User: The target is a bacterial oxidoreductase, possibly one domain of it. What are we working from?

Model: Two sequences.
Target: MDLPDIYEFHGDWTTYVEELYEIYLETIVNDKTLKFENLPIRTRFKPMTDGKGYGFWHIISDGEEEDERDIDFRRCERLPWVHYCIKNAKQPPAPISWWKNKRGSKTHIVILNEDNGFVIILEERKDYYLLKTAYVARSRRLKDLKKERDKYWGL
Starting antibody Fv (prefix H: for the heavy chain, L: for the light, each numbered sequentially): VH: QVQLPESGPRLVKPSETLSLTCSVSGEGASIINARLTWIRQHPGKGLEWIGNIYSVGLTKYSPSLKTRLTISIDTSKNQFYLRLNSATAADTAVYYCARSDYVLDEDGFLIALIAVWGQGTTVTVSS VL: DIVMTQSPLSLPVTPGEPASISCRSSQSLVYAGDKSYLDWYLQKPGQSPQLLIYLVSNRFSGVPDRFSGSGSGTYFTLKISRVEAEDVGVYYCMQDFVYPFTFGQGTKVEIK
Nothing here is measured: the structures are computed, and each effect comes from comparing the interface scores a structure prediction model gives.

User: The first round combines H:Leu104Lys with L:Tyr37Trp. What happens?

Model: Predicted affinity decreases sharply, so the starting design stays the running best. H:Leu104, in CDR-H3, rests against the target's Phe45, and L:Tyr37, in CDR-L1, lies against the target's Lys32. After the change, the model settles on no reliable position for either new side chain, so there are no new contacts to read. Lysine does put a charge where a greasy side chain met an aromatic ring, which may be part of the problem, but the pair can't be separated here.

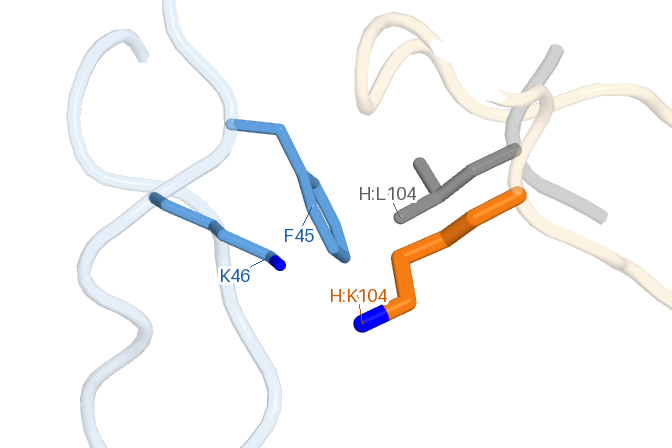
H:Leu104Lys near target Phe45 and Lys46, with the old side chain in gray, the new one in orange and the target's residues in blue. Only one of the repeated predictions is pictured each time, with dashes for its possible hydrogen bonds; the text goes by what most predictions agree on, which may be fewer bonds.

User: Next is H:Leu110Ile, also in CDR-H3. Leucine and isoleucine are both greasy and equal in size. Does the swap matter?

Model: It is predicted to be strongly harmful, and the running best is unchanged. Leu110 touches the target's Val29 and Phe45, and Ile110 touches the same two. What disappears is a neighbour's contact: H:Tyr102 no longer hydrogen-bonds to the target's Asn30. That loss may contribute, but the contacts don't fully explain so large a drop. Isoleucine branches closer to the backbone than leucine, so the two are not interchangeable in shape.

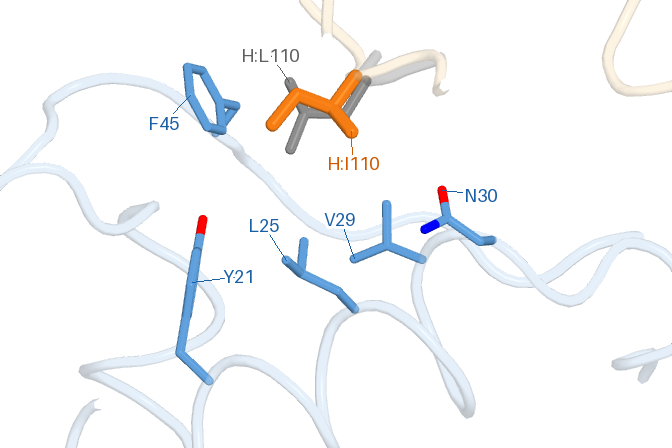
H:Leu110Ile with target Tyr21, Leu25, Val29, Asn30 and Phe45.

User: Now L:Tyr37Phe, which removes only a hydroxyl from that CDR-L1 ring. What is the effect?

Model: Predicted affinity increases, and L:Phe37 is carried forward in the new running best. The ring still lies against the target's Lys32, while H:Leu110 loses its contact with Val29. The tyrosine's hydroxyl had no hydrogen bond to the target, so one plausible reading is that removing an unpartnered polar group helps while the useful ring stays.

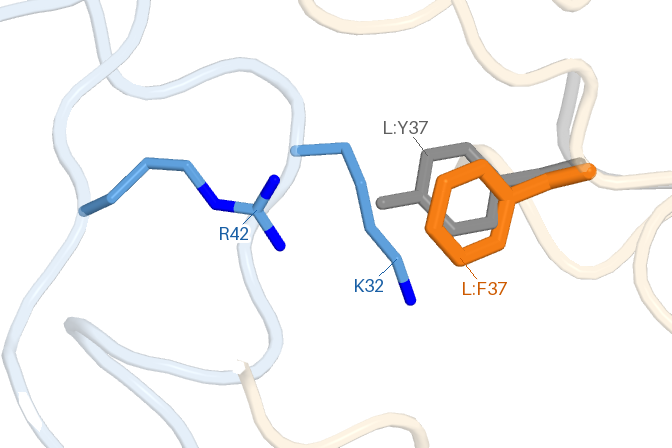
L:Tyr37Phe beside target Lys32 and Arg42.

User: On that design, H:Ser55Phe and H:Tyr102Thr go in together. How do they fare?

Model: Together they are predicted to be very harmful, and neither is kept. H:Ser55, in CDR-H2, hydrogen-bonds to the target's Glu22 through both its backbone and its side chain. H:Tyr102, in CDR-H3, packs against Leu25 and hydrogen-bonds to Asn30. Neither replacement gets a dependable modelled position. Phenylalanine lacks serine's hydroxyl and is far bulkier, and threonine is much smaller than tyrosine. Either could hurt, and this round can't say which does.

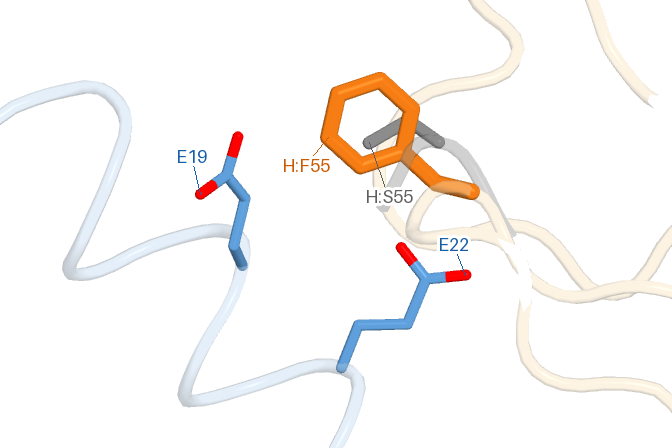
H:Ser55Phe near target Glu19 and Glu22.

User: The next pair is H:Leu58Tyr in CDR-H2 and L:Tyr31Phe in CDR-L1. What do the predictions say?

Model: Predicted affinity decreases, though less drastically than in the previous round, and the running best stands. H:Tyr58 keeps leucine's contacts with the target's Ile23 and Glu26 and adds Thr27. L:Phe31 still packs on Lys32, Pro40 and Arg42, but without its hydroxyl it gives up a hydrogen bond to the backbone of Ile41. Elsewhere, H:Tyr54 and L:Tyr99 both lose hydrogen bonds to Glu26, and L:Tyr99 loses its packing there too. The lost polar contacts probably outweigh the small gain in packing, but the blame can't be divided between the two mutations.

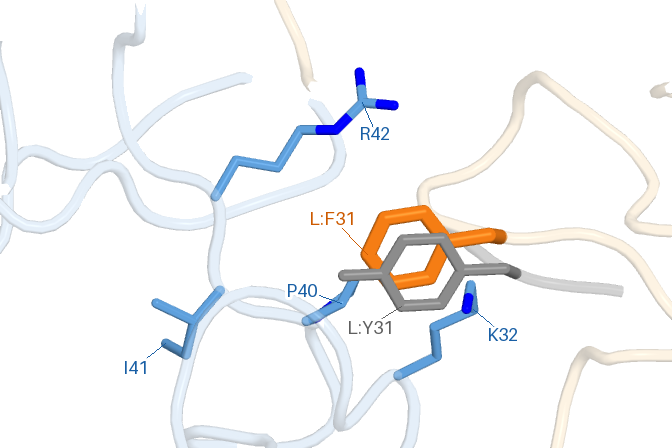
L:Tyr31Phe with target Lys32, Pro40, Ile41 and Arg42.

User: What about H:Leu58Ile on its own?

Model: This mutation is predicted to be harmless: affinity is about the same, so the running best keeps leucine. Both side chains pack on the target's Ile23 and the edge of Glu26, and no other contact shifts. A greasy side chain of this size seems to be what counts here, more than its exact branching.

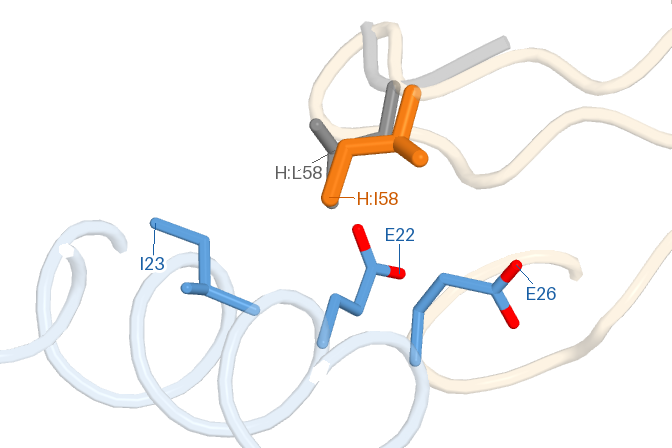
H:Leu58Ile against target Glu22, Ile23 and Glu26.

User: H:Tyr54Asn replaces an aromatic side chain in CDR-H2 with a small polar one. What follows?

Model: A steep fall in predicted affinity, so Tyr54 stays. The tyrosine packs on the target's Glu22 and Glu26 and hydrogen-bonds to Glu26 and Asn30. Asparagine manages only one hydrogen bond, to the backbone of Glu22. Nearby, H:Ser55 and H:Val56 lose their backbone hydrogen bonds to Glu22, and Val56 also leaves Tyr7. Asparagine is probably too small to replace the tyrosine's combination of ring and hydroxyl.

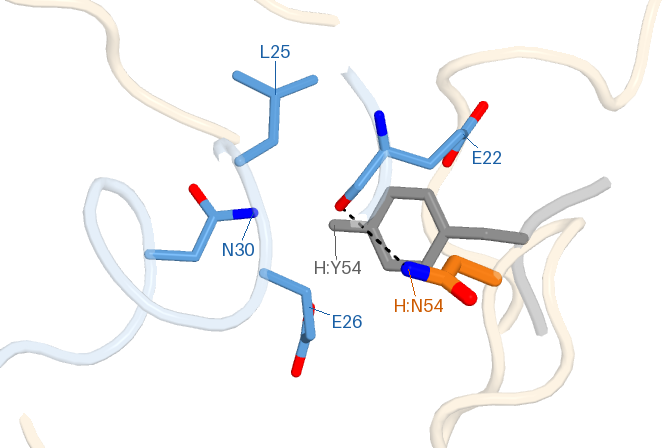
H:Tyr54Asn with target Glu22, Leu25, Glu26 and Asn30.

User: And H:Tyr102Leu, tested alone?

Model: It is predicted to be very harmful, and the running best doesn't change. Tyr102 packs on the target's Leu25 and hydrogen-bonds to Asn30; Leu102 has only a marginal contact with Leu25 and can't make that hydrogen bond. H:Tyr54 picks up contact with Leu25 but loses its hydrogen bond to Glu26, and L:Tyr99 no longer packs on Glu26. Greasiness alone apparently can't stand in for a side chain that is both aromatic and polar.

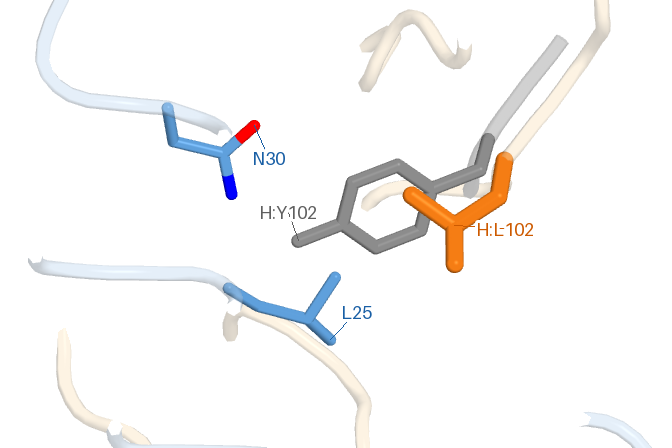
H:Tyr102Leu near target Leu25 and Asn30.

User: The next round joins H:Leu110His and L:Tyr31Ser. What is the result?

Model: Predicted affinity drops sharply, and both mutations are left out. H:His110 does touch the target's Val29 and Phe45, one residue more than Leu110 reaches in the running best. L:Ser31, however, keeps only a slight contact with Lys32, losing Pro40, Arg42 and the hydrogen bond to the backbone of Ile41. L:Ala32 gains Pro40, while L:Val98 leaves Thr33 and L:Tyr99 stops packing on Glu26. Serine's small size likely accounts for the lost reach, and histidine is more polar than leucine, but their shares of the harm remain unknown.

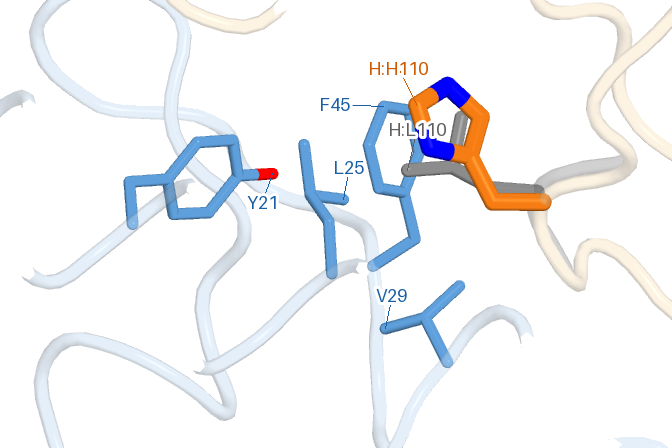
H:Leu110His with target Tyr21, Leu25, Val29 and Phe45.

User: L:Tyr31Asp puts a negative charge at that same light-chain position. How does it do?

Model: Predicted affinity is essentially unchanged, so the running best keeps Tyr31. Asp31 gives up the tyrosine's packing and hydrogen bond but forms a salt bridge with the target's Arg42. At the same time, H:Asp105 loses its own salt bridge with Arg42, so one acid seems to take over from another. H:Tyr102 gains packing on Asn30, H:Leu110 on Val29 and L:Ala32 on Leu39, while L:Val98 loses Thr33. Gains and losses appear to balance.

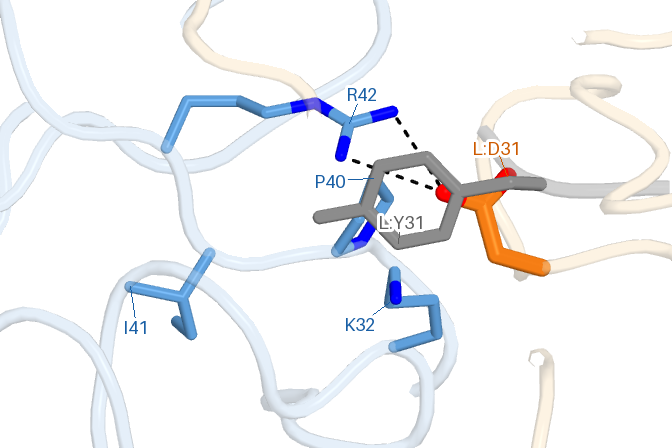
L:Tyr31Asp beside target Lys32, Pro40, Ile41 and Arg42.

User: Now H:Tyr54Val, a greasy replacement at the CDR-H2 tyrosine.

Model: It is predicted to be strongly harmful, and the running best stands. Val54 still packs on the target's Glu26, but the contact with Glu22 and the hydrogen bonds to Glu26 and Asn30 are gone. H:Val56 also leaves Tyr7, and L:Tyr99 stops packing on Glu26. Two new salt bridges, H:Arg35 with Glu26 and L:Asp34 with Arg42, don't make up for it. Valine is smaller and its side chain can't hydrogen-bond, which fits the loss.

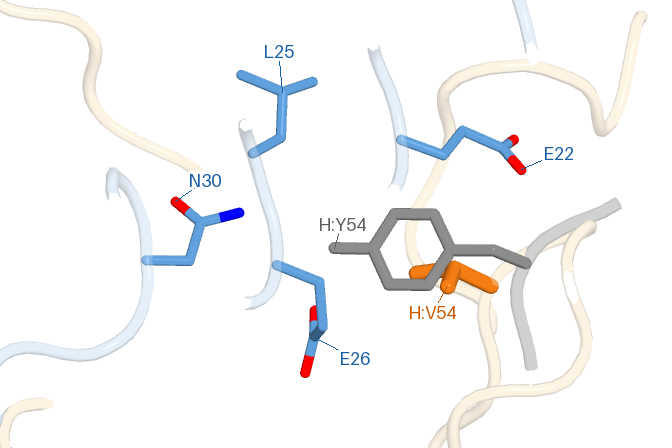
H:Tyr54Val with target Glu22, Leu25, Glu26 and Asn30.

User: H:Leu104Asp and H:Ile111Leu come next, both in CDR-H3. What changes?

Model: Predicted affinity decreases greatly, and neither is adopted. Asp104 stays against the target's Phe45 and adds a salt bridge with Lys46, which looks attractive on paper. Position 111 has no steady target contact before or after. H:Tyr54 gains Leu25, but it and L:Tyr99 lose their hydrogen bonds to Glu26, and Tyr99 its packing there. A charge beside a greasy ring may cost more than the salt bridge returns, though Ile111Leu could also play a part.

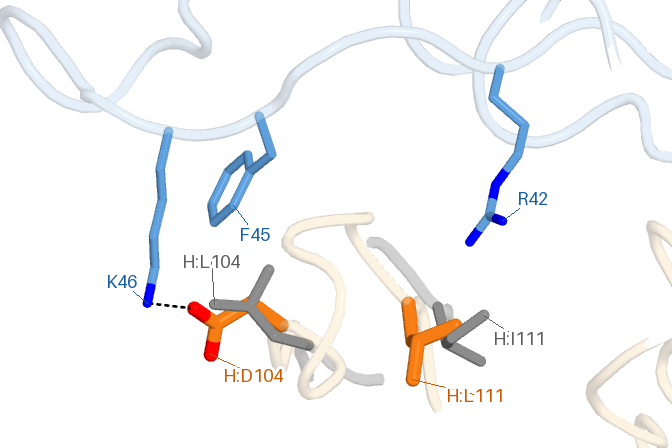
H:Leu104Asp/Ile111Leu near target Arg42, Phe45 and Lys46.

User: H:Ala29Gly and H:Asn33Gly both trim CDR-H1. What is their combined effect?

Model: The pair is predicted to be helpful, and both glycines join the running best. Residue 29 has no steady target contact either way. Asn33 hydrogen-bonds to the target's Glu18 and packs on Tyr21 and Glu22; Gly33 keeps only the backbone hydrogen bond to Glu22. H:Val56 gains packing on Ile23. On balance contacts are lost, so they don't explain the improvement, and the credit can't be assigned to either glycine.

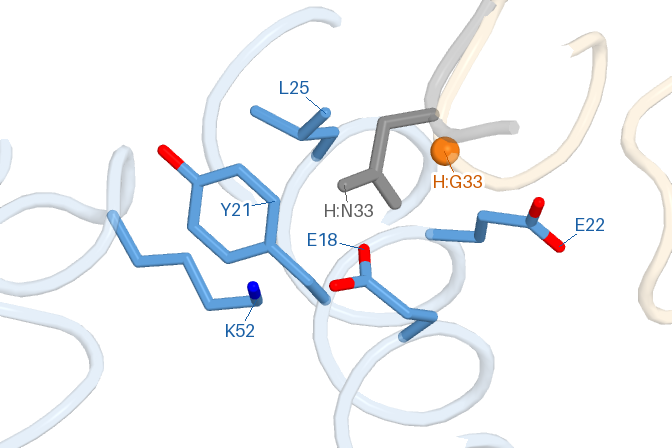
H:Asn33Gly with target Glu18, Tyr21, Glu22, Leu25 and Lys52.

User: L:Phe97Leu takes an aromatic ring out of CDR-L3. What does that do?

Model: Predicted affinity decreases, so Phe97 stays. Both side chains pack on the target's Lys32, and no other contact changes. The difference may lie in the ring itself: an aromatic face can interact favorably with a positive charge in a way leucine can't.

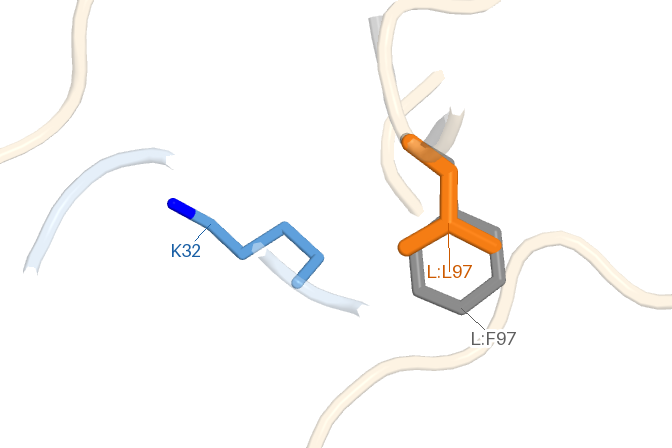
L:Phe97Leu against target Lys32.

User: And L:Ala32Val, a slightly larger greasy residue in CDR-L1?

Model: Predicted affinity increases, and Val32 enters the running best. Ala32 touches only the target's Pro40, whereas Val32 packs on Pro40, Arg42, Asp127 and Tyr128. Next to it, L:Gly33 gains a backbone hydrogen bond to Asp127. The extra bulk probably fills space that alanine leaves open.

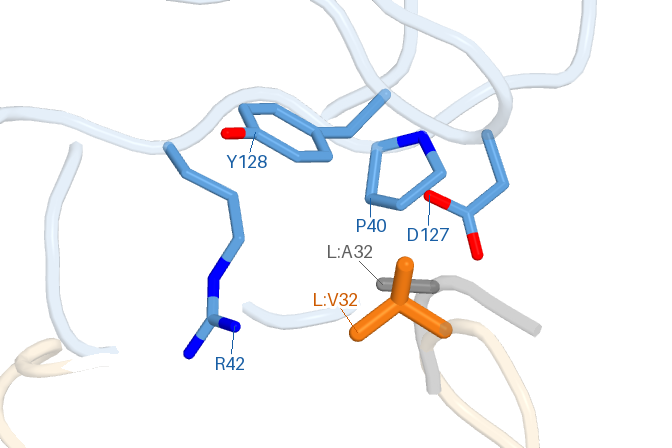
L:Ala32Val with target Pro40, Arg42, Asp127 and Tyr128.

User: Where does that leave the design?

Model: The overall best is the start plus L:Tyr37Phe, H:Ala29Gly/Asn33Gly and L:Ala32Val, and its predicted affinity is far higher than the start's.
Final design: VH: QVQLPESGPRLVKPSETLSLTCSVSGEGGSIIGARLTWIRQHPGKGLEWIGNIYSVGLTKYSPSLKTRLTISIDTSKNQFYLRLNSATAADTAVYYCARSDYVLDEDGFLIALIAVWGQGTTVTVSS VL: DIVMTQSPLSLPVTPGEPASISCRSSQSLVYVGDKSFLDWYLQKPGQSPQLLIYLVSNRFSGVPDRFSGSGSGTYFTLKISRVEAEDVGVYYCMQDFVYPFTFGQGTKVEIK

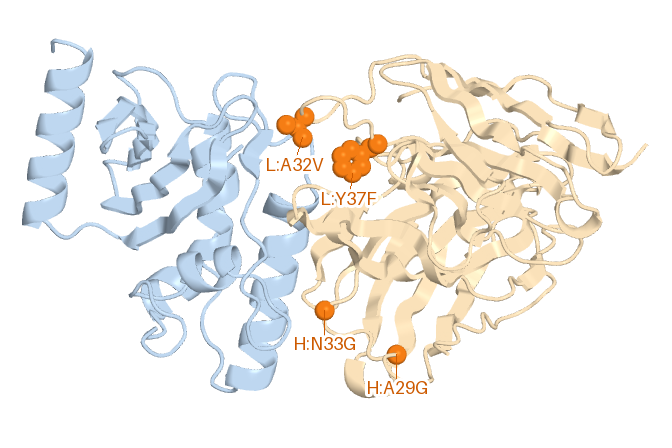
The whole final complex, with the target in pale blue, the binder in pale orange and the side chains that differ from the start as orange spheres.

User: So what does this target want from a binder?

Model: The predictions favor matching three kinds of surface.

Along the acidic helix around Glu22, Glu26 and Asn30, they favor tyrosines that pack and hydrogen-bond at once. H:Tyr54 tolerates neither asparagine nor valine, and H:Tyr102 doesn't tolerate leucine. H:58 wants a greasy side chain, leucine or isoleucine; tyrosine was tried only in a losing pair. Glycine at H:33 is compatible with a better design, though it arrived with Gly29.

Around Val29 and Phe45, keep leucine at H:110, where even isoleucine is costly. Leucine also looks best at H:104: lysine and aspartate both sit in losing pairs, so avoiding charge there is sensible but not proven.

Around Lys32, Pro40 and Arg42, use aromatic rings at L:37 and L:97, with phenylalanine favored over tyrosine at 37 and over leucine at 97. Valine at L:32 fills space better than alanine. L:31 is more flexible: tyrosine and aspartate come out about equal, while phenylalanine and serine appear only in losing pairs.

Above all, be wary of trading a well-packed or hydrogen-bonded side chain for one new attraction. The added salt bridges seen here never bring a predicted gain.